Side-chain replacements in a minibinder directed at LSm6

The chemical problem at this site was to cover a surface where nonpolar side chains lie among charged groups, amides and exposed backbone. Burying the nonpolar groups is favorable, whereas polar groups that lose their water need new partners. The target was the U6 snRNA-associated Sm-like protein LSm6 from Pezizales, and the binder was an 85-residue miniprotein. All structures and all effects on binding were computational predictions, and none was measured.

Target sequence: MSSPQPETSSAGDSKDPSTFLTQILNSPITIKLNSGAHYKGDLQSVDGFMNIALENAVEYPGGRKWGDVFIRGNNVLYISQD

Starting binder sequence: QNFHFSKKDIAKIKKVMDKHGLDGDEAIEALISGDESLSEKEMVRINSALNDALDIAEAEGDKSLIKSTRHLMLLLIFIGYLKNN

The two are predicted to dock like this:
């Protein structure tokens, strides 16, 4: 049994708001939340609603280690690459 | 950058921004132009207004407004990315 292969295409570049997140996948990032807290972790996935999965996430202030974190897109203020 | 926003959608979003204490015309222009001079306080208020607009759009089932609002939210996140890189 073989799975159907999904059709994928890449377009855009890092200066395009619609594609920049795909270009920083698997990179260490900082996510600032609208609550004032921020997380540092490795960007594992982003969906079309800007929901974000991080690995090895550390919360600031405080430095609490969460491991894997799922952040809802509406809570994100900005993202920066480390 | 290709930004195709309907005038109706932008007008609705501007009204929500005005209710949040923003200048809606200036806020929209800043988002579309990628204005890196937006302060963090302004960005927080814009984010709050866009979340409110998204709630309204989802409650009305207005797919165009949902898409427009999400695009503006992406532009805001991108401005933050530019400011911090």
């Amino acid at each position: 049994m073989s799975s159907p292969q999904p059709e994928t295409s890449s377009a855009g570049d890092s200066k395009d708001p619609s594609t920049f997140l795909t270009q920083i996948l698997n990179s260490p990032i900082t996510i600032k939340l609208n609550s004032g807290a921020h997380y540092k972790g490795d960007l594992q996935s982003v969906d079309g609603f800007m929901n974000i999965a991080l690995e090895n996430a550390v919360e600031y202030p405080g430095g609490r280690k969460w491991g894997d974190v799922f952040i809802r897109g509406n809570n994100v203020l900005y993202i920066s690459q480390d | 950058q290709n930004f195709h926003f309907s005038k109706k959608d932008i007008a609705k979003i501007k009204k929500v921004m005005d209710k949040h204490g923003l200048d809606g015309d200036e806020a929209i222009e800043a988002l579309i132009s990628g204005d890196e001079s937006l302060s963090e306080k302004e960005m927080v208020r814009i984010n709050s207004a866009l979340n409110d607009a998204l709630d309204i759009a989802e409650a009305e089932g207005d797919k165009s407004l949902i898409k427009s609002t999400r695009h503006l939210m992406l532009l805001l996140i991108f401005i933050g990315y530019l400011k911090n890189n």

The starting binder met the target mainly through its third and fourth helices. Each design was made from, and compared with, the best binder up to that point, called the template. Residues belong to the binder unless marked as the target's.

Design 1. Given Asn84Leu, predicted binding was essentially unaltered. At the end of helix 4, asparagine lay against target Tyr78, and leucine kept that contact while also reaching target Ser80. The added nonpolar surface apparently counted for little at this edge of the interface, and the template was retained.

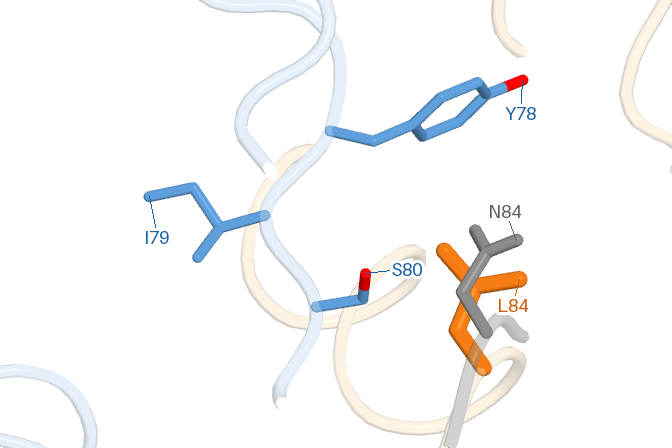
Asn84Leu beside target Tyr78, Ile79 and Ser80, with the old side chain in gray, the new one in orange and target residues in blue. Each close-up shows one of several predicted models, with close polar atoms joined by dashes; the discussion ignores those that don't recur across predictions.

Design 2. Applied to the template, Met73Gln and Tyr81His were predicted to disfavor binding. In helix 4, Met73 had rested against target Asn74, and Tyr81 against target Phe20. The variant could not be placed reliably, so its contacts were unknown. Both replacements reduced nonpolar surface, a plausible but shared cause, and neither was kept.

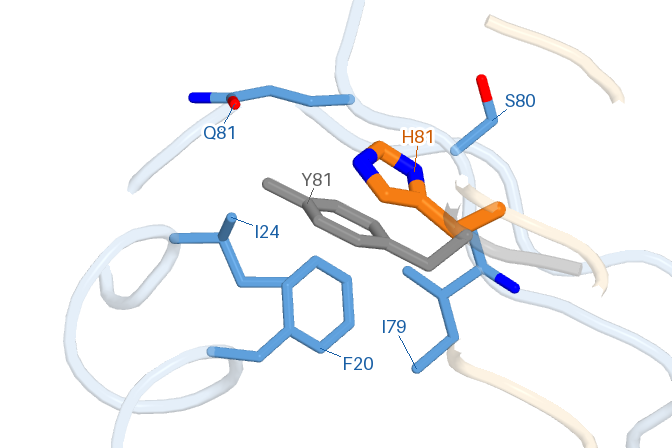
Tyr81His with target Phe20, Ile24 and Gln81.

Design 3. For the variant with Phe5Pro and Glu29Asp, computed affinity rose, and it became the template. Neither position 5, in the opening loop, nor position 29, in helix 2, made a persistent target contact before or after. Proline restricts backbone motion and aspartate shortens an acidic side chain, but the contacts did not explain the gain.

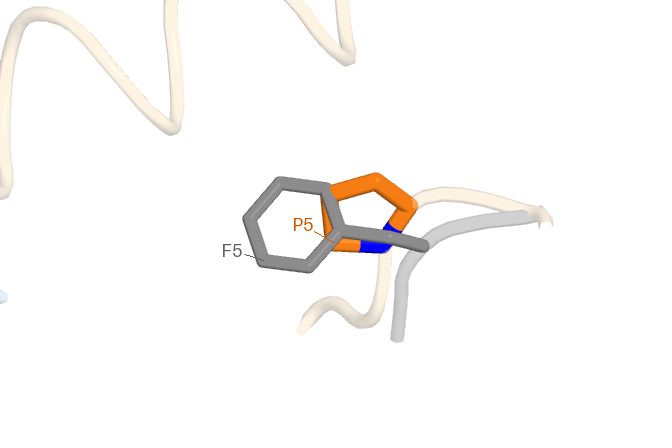
Phe5Pro, with the old binder superimposed on the new pose and no target residue near enough to be drawn.

Design 4. Where Met73Glu and Phe78Ile were made, predicted affinity dropped sharply, and the template stood. The ring of Phe78, in helix 4, had spanned target Lys15, Asp16, Pro17 and Phe20, while Met73 had met target Asn74. No dependable complex was obtained. Isoleucine probably could not cover the same area, and glutamate may have been costly to bury.

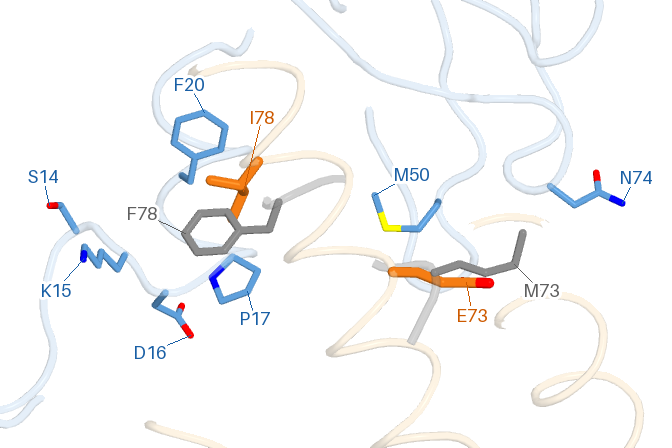
Phe78Ile and Met73Glu with target Lys15, Asp16, Pro17, Phe20 and Asn74.

Design 5. With Arg70Leu and Phe78Arg, the modelled hold on the target loosened greatly, and both were discarded. Arg70, in helix 4, had lain against target Phe49 and hydrogen-bonded to its backbone, though close to the like charge of target Arg72. The new binding mode was uncertain. Leucine could not form that bond, and arginine at 78 probably suited the nonpolar target Pro17 and Phe20 poorly.

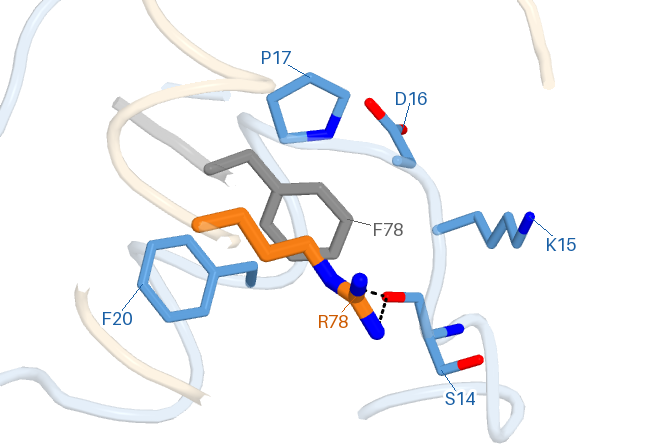
Phe78Arg with target Ser14, Lys15, Asp16, Pro17 and Phe20.

Design 6. Variant Ile77Val was classed as affinity-enhancing in the prediction and became the template. In helix 4, isoleucine had touched target Val76 and Ile79, and valine additionally met target Met50 and Tyr78. Losing one carbon while keeping the branched shape may have let the helix settle slightly differently on this largely nonpolar patch.

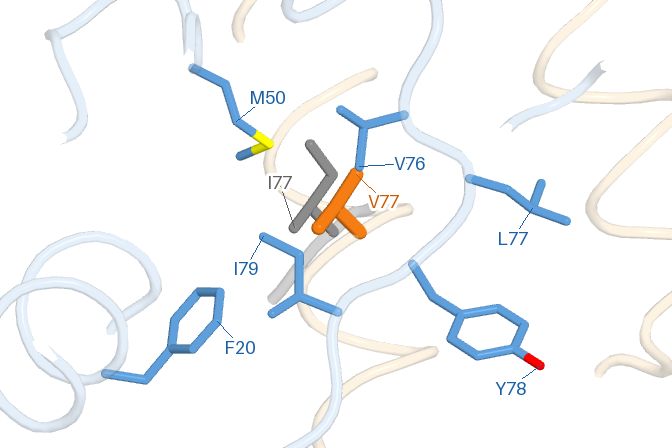
Ile77Val with target Met50, Val76, Tyr78 and Ile79.

Design 7. Given Glu40Met, the expected binding was diminished, so glutamate stayed. Glu40, in helix 3, had formed a salt bridge with target Lys32, whereas methionine lay against target Leu77 and Tyr78. The new nonpolar contacts apparently did not repay the loss of the charge pair.

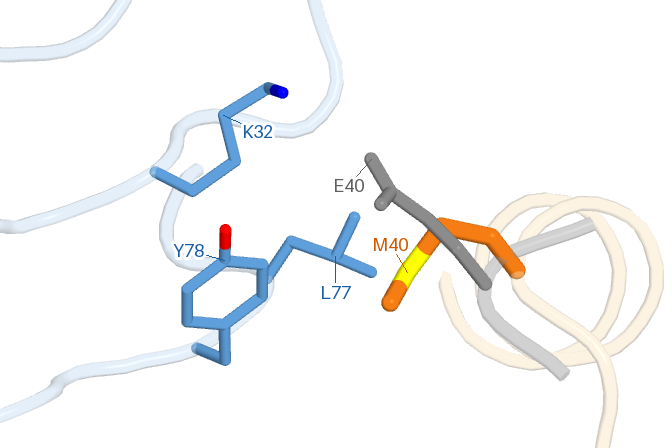
Glu40Met with target Lys32, Leu77 and Tyr78.

Design 8. Applied to the template, Met73Phe favored binding in the model and was carried forward. Both side chains rested against target Asn74, and Asn47 in helix 3 gained a close contact with target Asn34. A flat, rigid ring may have covered the amide of target Asn74 better than a flexible chain did.

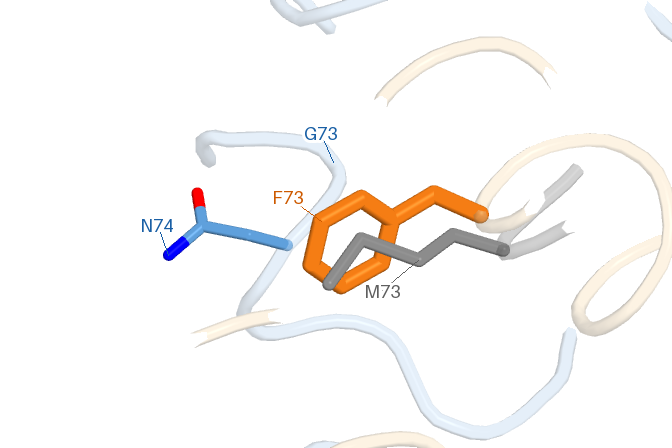
Met73Phe with target Gly73 and Asn74.

Design 9. For the variant with Leu74Met and Val77Arg, predicted affinity fell steeply, and neither replacement was kept. In helix 4, Leu74 had contacted target Pro17 and Phe20, and Val77 had contacted target Val76 and Ile79. The variant had no well-defined position on the target. A long, charged side chain among nonpolar neighbors was the likelier cause, although the methionine could have contributed.

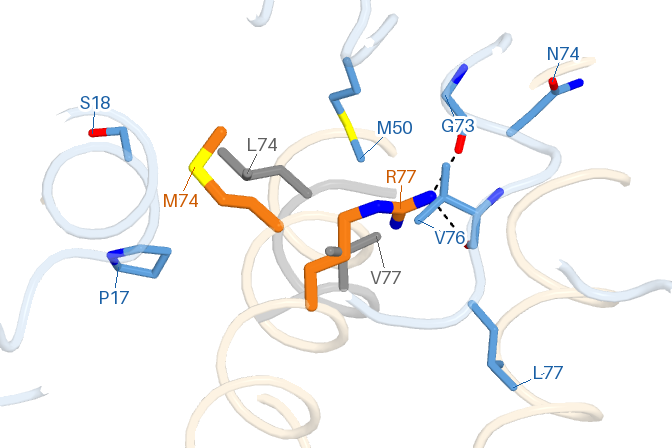
Val77Arg and Leu74Met with target Pro17, Met50 and Val76.

Design 10. Where Asn47Pro was made, computed affinity dropped severely, and the template was unchanged. Asn47 had hydrogen-bonded to target Asn34 and to the backbone of target Asn74 and Val76. No reliable complex emerged. Proline has no side-chain amide for these bonds and tends to bend a helix, so it may have disturbed both the network and helix 3 itself.

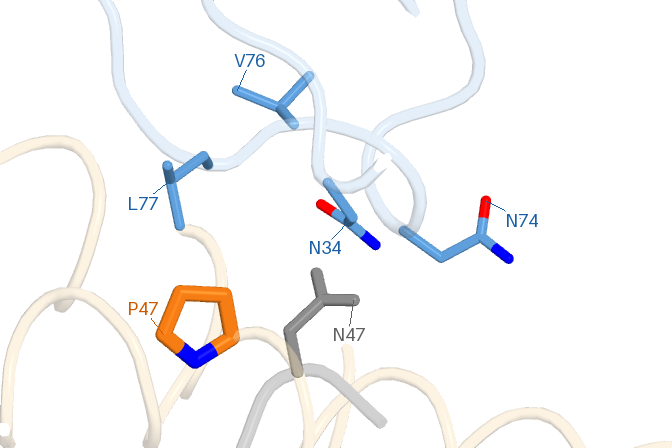
Asn47Pro with target Asn34, Asn74, Val76 and Leu77.

Design 11. With Asn51Gly, the predicted hold loosened markedly, so asparagine was retained. One turn beyond Asn47, Asn51 had lain against target Asn74 and hydrogen-bonded to its side chain and backbone, whereas glycine made no lasting contact. Asn47 also lost its bond to that backbone and shifted its close contact from target Asn34 to target Leu77. This suggested that the two asparagines worked together, although glycine may also have softened the helix.

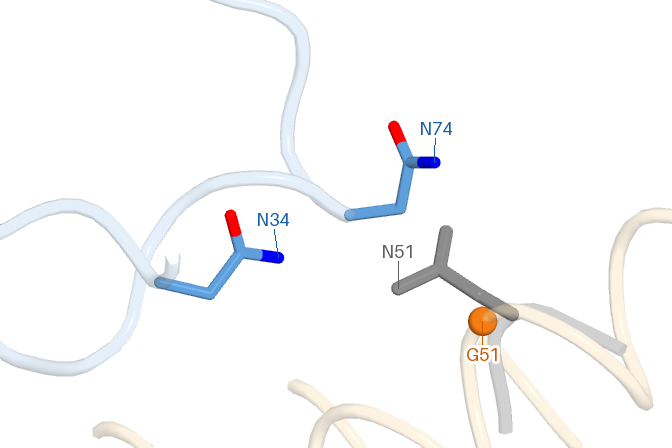
Asn51Gly with target Asn34 and Asn74.

Design 12. The variant with Val77Ile and Asn85Glu was predicted to be affinity-enhancing and became the template. The restored isoleucine touched target Val76 and Ile79, as valine did in the template. At the C-terminus, Asn85 had only grazed target Gln81, while glutamate formed a salt bridge with target Lys15. Leu82 also reached that lysine, and Asn47 exchanged a close contact with target Asn34 for one with target Leu77. The charge pair was a plausible source of the gain, but it was not tested alone.

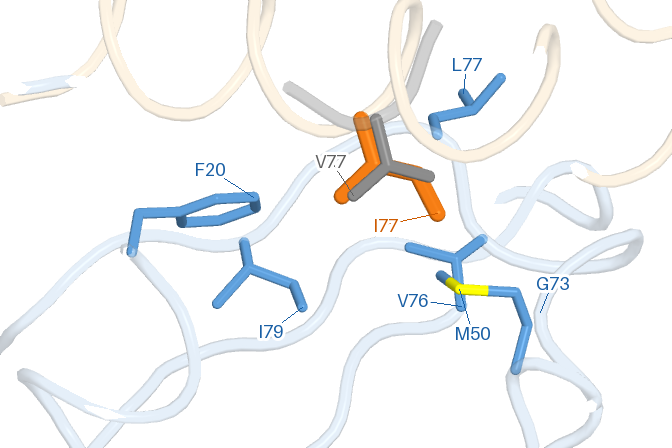
Val77Ile with target Val76, Ile79 and their neighbors.

Design 13. Given Leu76Val, modelled binding stayed about the same, and the template was kept. Both residues at this helix 4 position only brushed target Leu77, so shortening the side chain probably removed little from the interface.

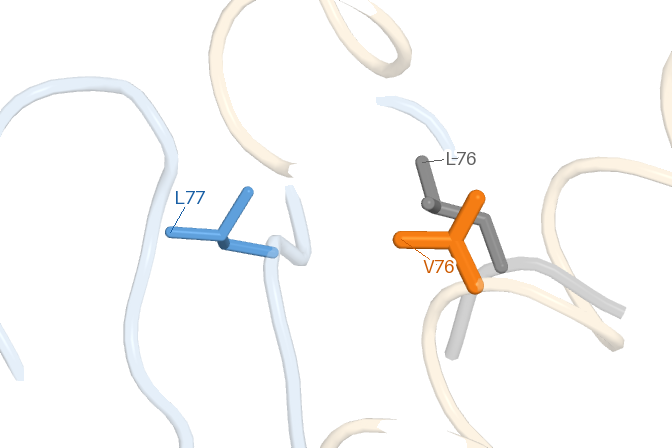
Leu76Val with target Leu77.

Design 14. Applied to the template, Asn2Val and Gly80Tyr were computed to disfavor binding strongly and were dropped. Asn2, in the opening loop, had no regular target contact, while Gly80, in helix 4, lay just within reach of target Tyr78 and Ile79. The variant could not be positioned with confidence. A tyrosine ring may have been too large for the space where helix 4 passed the target strand.

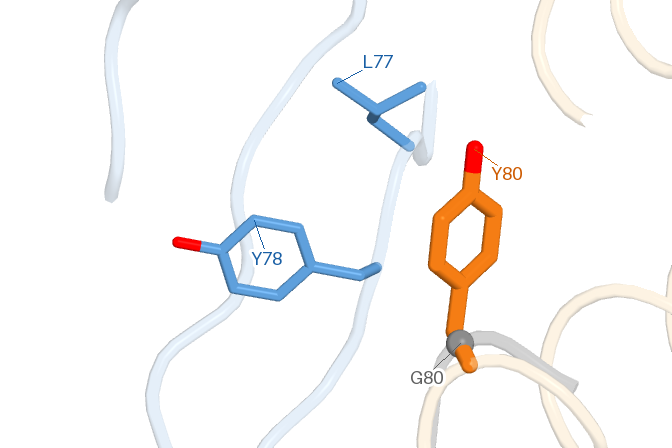
Gly80Tyr with target Leu77 and Tyr78.

Design 15. For the variant with Ile77Ala and Glu85Leu, predicted affinity fell, and the template remained. Alanine touched target Met50 in place of target Val76 and Ile79, and leucine gave up the salt bridge to target Lys15 without finding another partner. Asn84 lost contact with target Tyr78, while Asn47 regained its close contact with target Asn34. An underfilled patch, the missing charge pair or both could have been responsible.

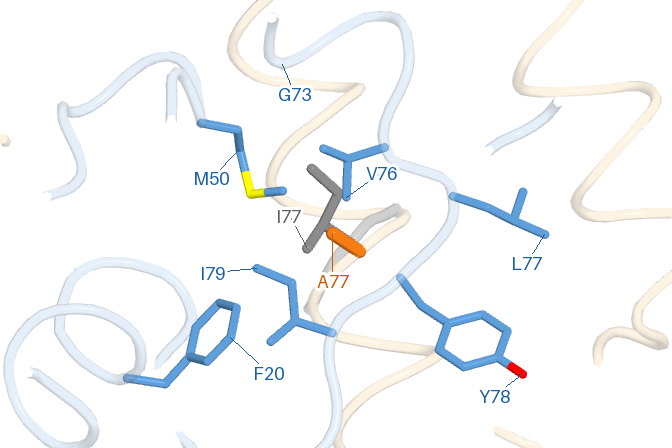
Ile77Ala with target Met50, Val76 and Ile79.

Design 16. Where Asn47Glu and Leu74Ile were made, expected affinity declined greatly, and neither was adopted. Asn47 had held its three hydrogen-bond partners and touched target Leu77, while Leu74 had met target Pro17, Phe20 and Met50. No trustworthy arrangement was found. Glutamate cannot donate hydrogen bonds to backbone carbonyls as an amide can, and isoleucine branches closer to the helix than leucine, so either might have spoiled the fit.

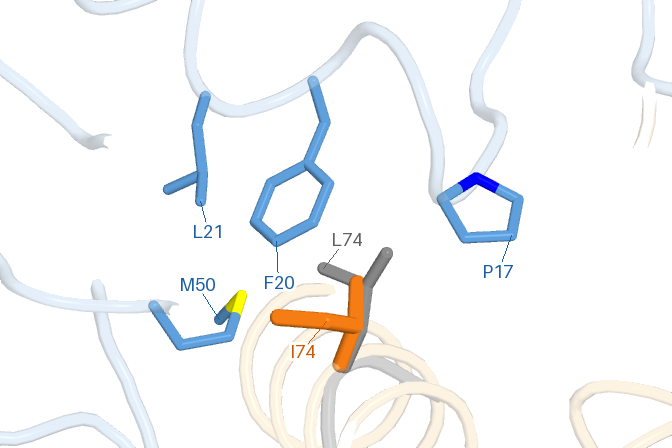
Leu74Ile, with the variant superimposed on the earlier design's pose, beside target Pro17, Phe20, Leu21 and Met50.

Design 17. With Leu31Ile and Tyr81Phe, the predicted hold tightened, and this design became the template. Position 31, in helix 2, made no sustained target contact in either form. Phenylalanine kept the contacts of tyrosine with target Phe20 and Ile24 and added target Gln81. Removing the hydroxyl may have suited these mostly nonpolar surroundings, though an indirect effect of Leu31Ile was not excluded.

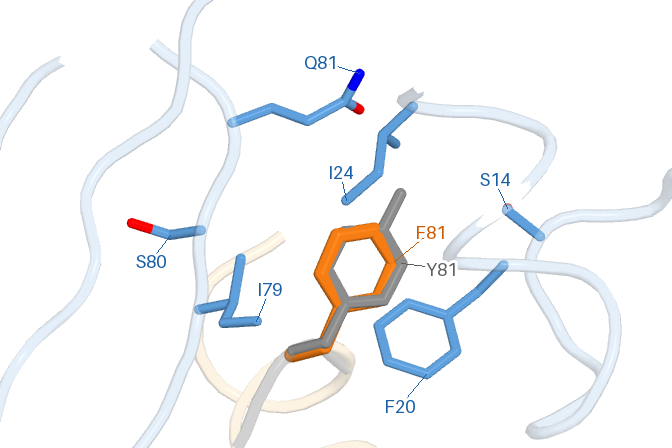
Tyr81Phe with target Phe20, Ile24 and Gln81.

Design 18. The variant with Phe73Thr and Ile77Leu was classed as strongly affinity-lowering in the prediction and was set aside. Threonine left target Asn74 and only skimmed target Met50. Leucine lost target Val76, kept target Ile79 and reached target Phe20, Leu21 and Tyr78. Glu40 came against target Leu77 as Asn47 left it, and Asn47 and Asn51 each lost a hydrogen bond to target Asn74. The wider nonpolar contact apparently did not offset the disturbed polar network.

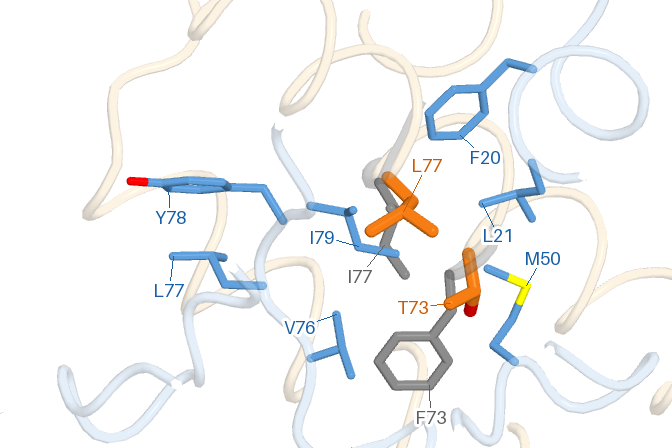
Ile77Leu and Phe73Thr with target Phe20, Leu21, Met50, Val76 and Ile79.

Design 19. Given Met43Ile and Arg70Phe, predicted binding was largely unaltered, and the template was retained. Position 43, in helix 3, remained in marginal contact with target Leu77. Phenylalanine at 70 lay against target Phe49, as arginine had, and added target Met50. Unless the two effects cancelled, a positive charge was not needed there.

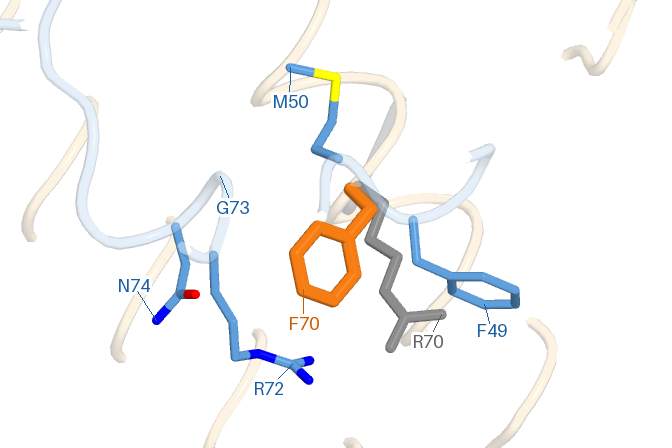
Arg70Phe with target Phe49, Met50 and Arg72.

The best binder overall was design 17, which was predicted to bind far better than the start and had a confidently modelled interface. It carried Phe5Pro, Glu29Asp, Leu31Ile, Met73Phe, Tyr81Phe and Asn85Glu, with position 77 back at isoleucine.

Final binder sequence: QNFHPSKKDIAKIKKVMDKHGLDGDEAIDAIISGDESLSEKEMVRINSALNDALDIAEAEGDKSLIKSTRHLFLLLIFIGFLKNE

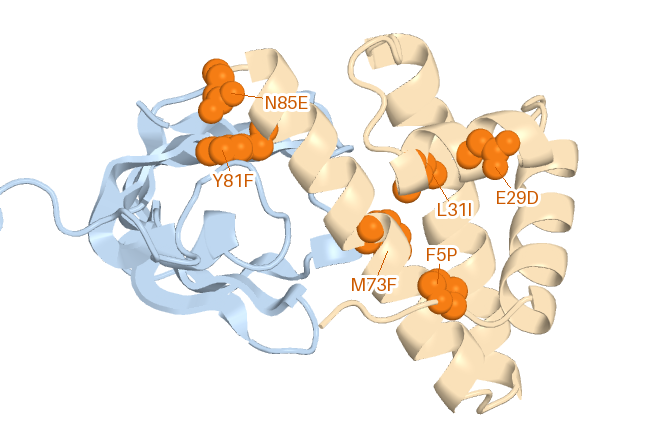
The whole final complex, with the target in pale blue, the binder in pale orange and the side chains that differ from the start as orange spheres.

The predictions favored a binder that paired a small hydrogen-bond network with a closely fitted nonpolar face. In helix 3, they favored asparagines at 47 and 51, bonded to target Asn34, Asn74 and the Val76 backbone. In helix 4, they favored phenylalanine at 73 against target Asn74, leucine at 74 near target Met50, and isoleucine or valine at 77 against target Val76 and Ile79. The best design also had aromatic rings at 78, across target Ser14 to Pro17 and Phe20, and at 81, beside target Phe20 and Ile24. Acidic residues at 40 and 85 appeared useful near target Lys32 and Lys15, although neither salt bridge persisted in the final model. Positions 43, 70, 76 and 84 tolerated some nonpolar alternatives.

The predictions argued most directly against proline at 47, glycine at 51 and methionine at 40. Less certainly, because the evidence came from paired replacements, they also disfavored polar or charged residues at 73, arginine or alanine at 77, loss of the ring at 78, and bulk in place of Gly80.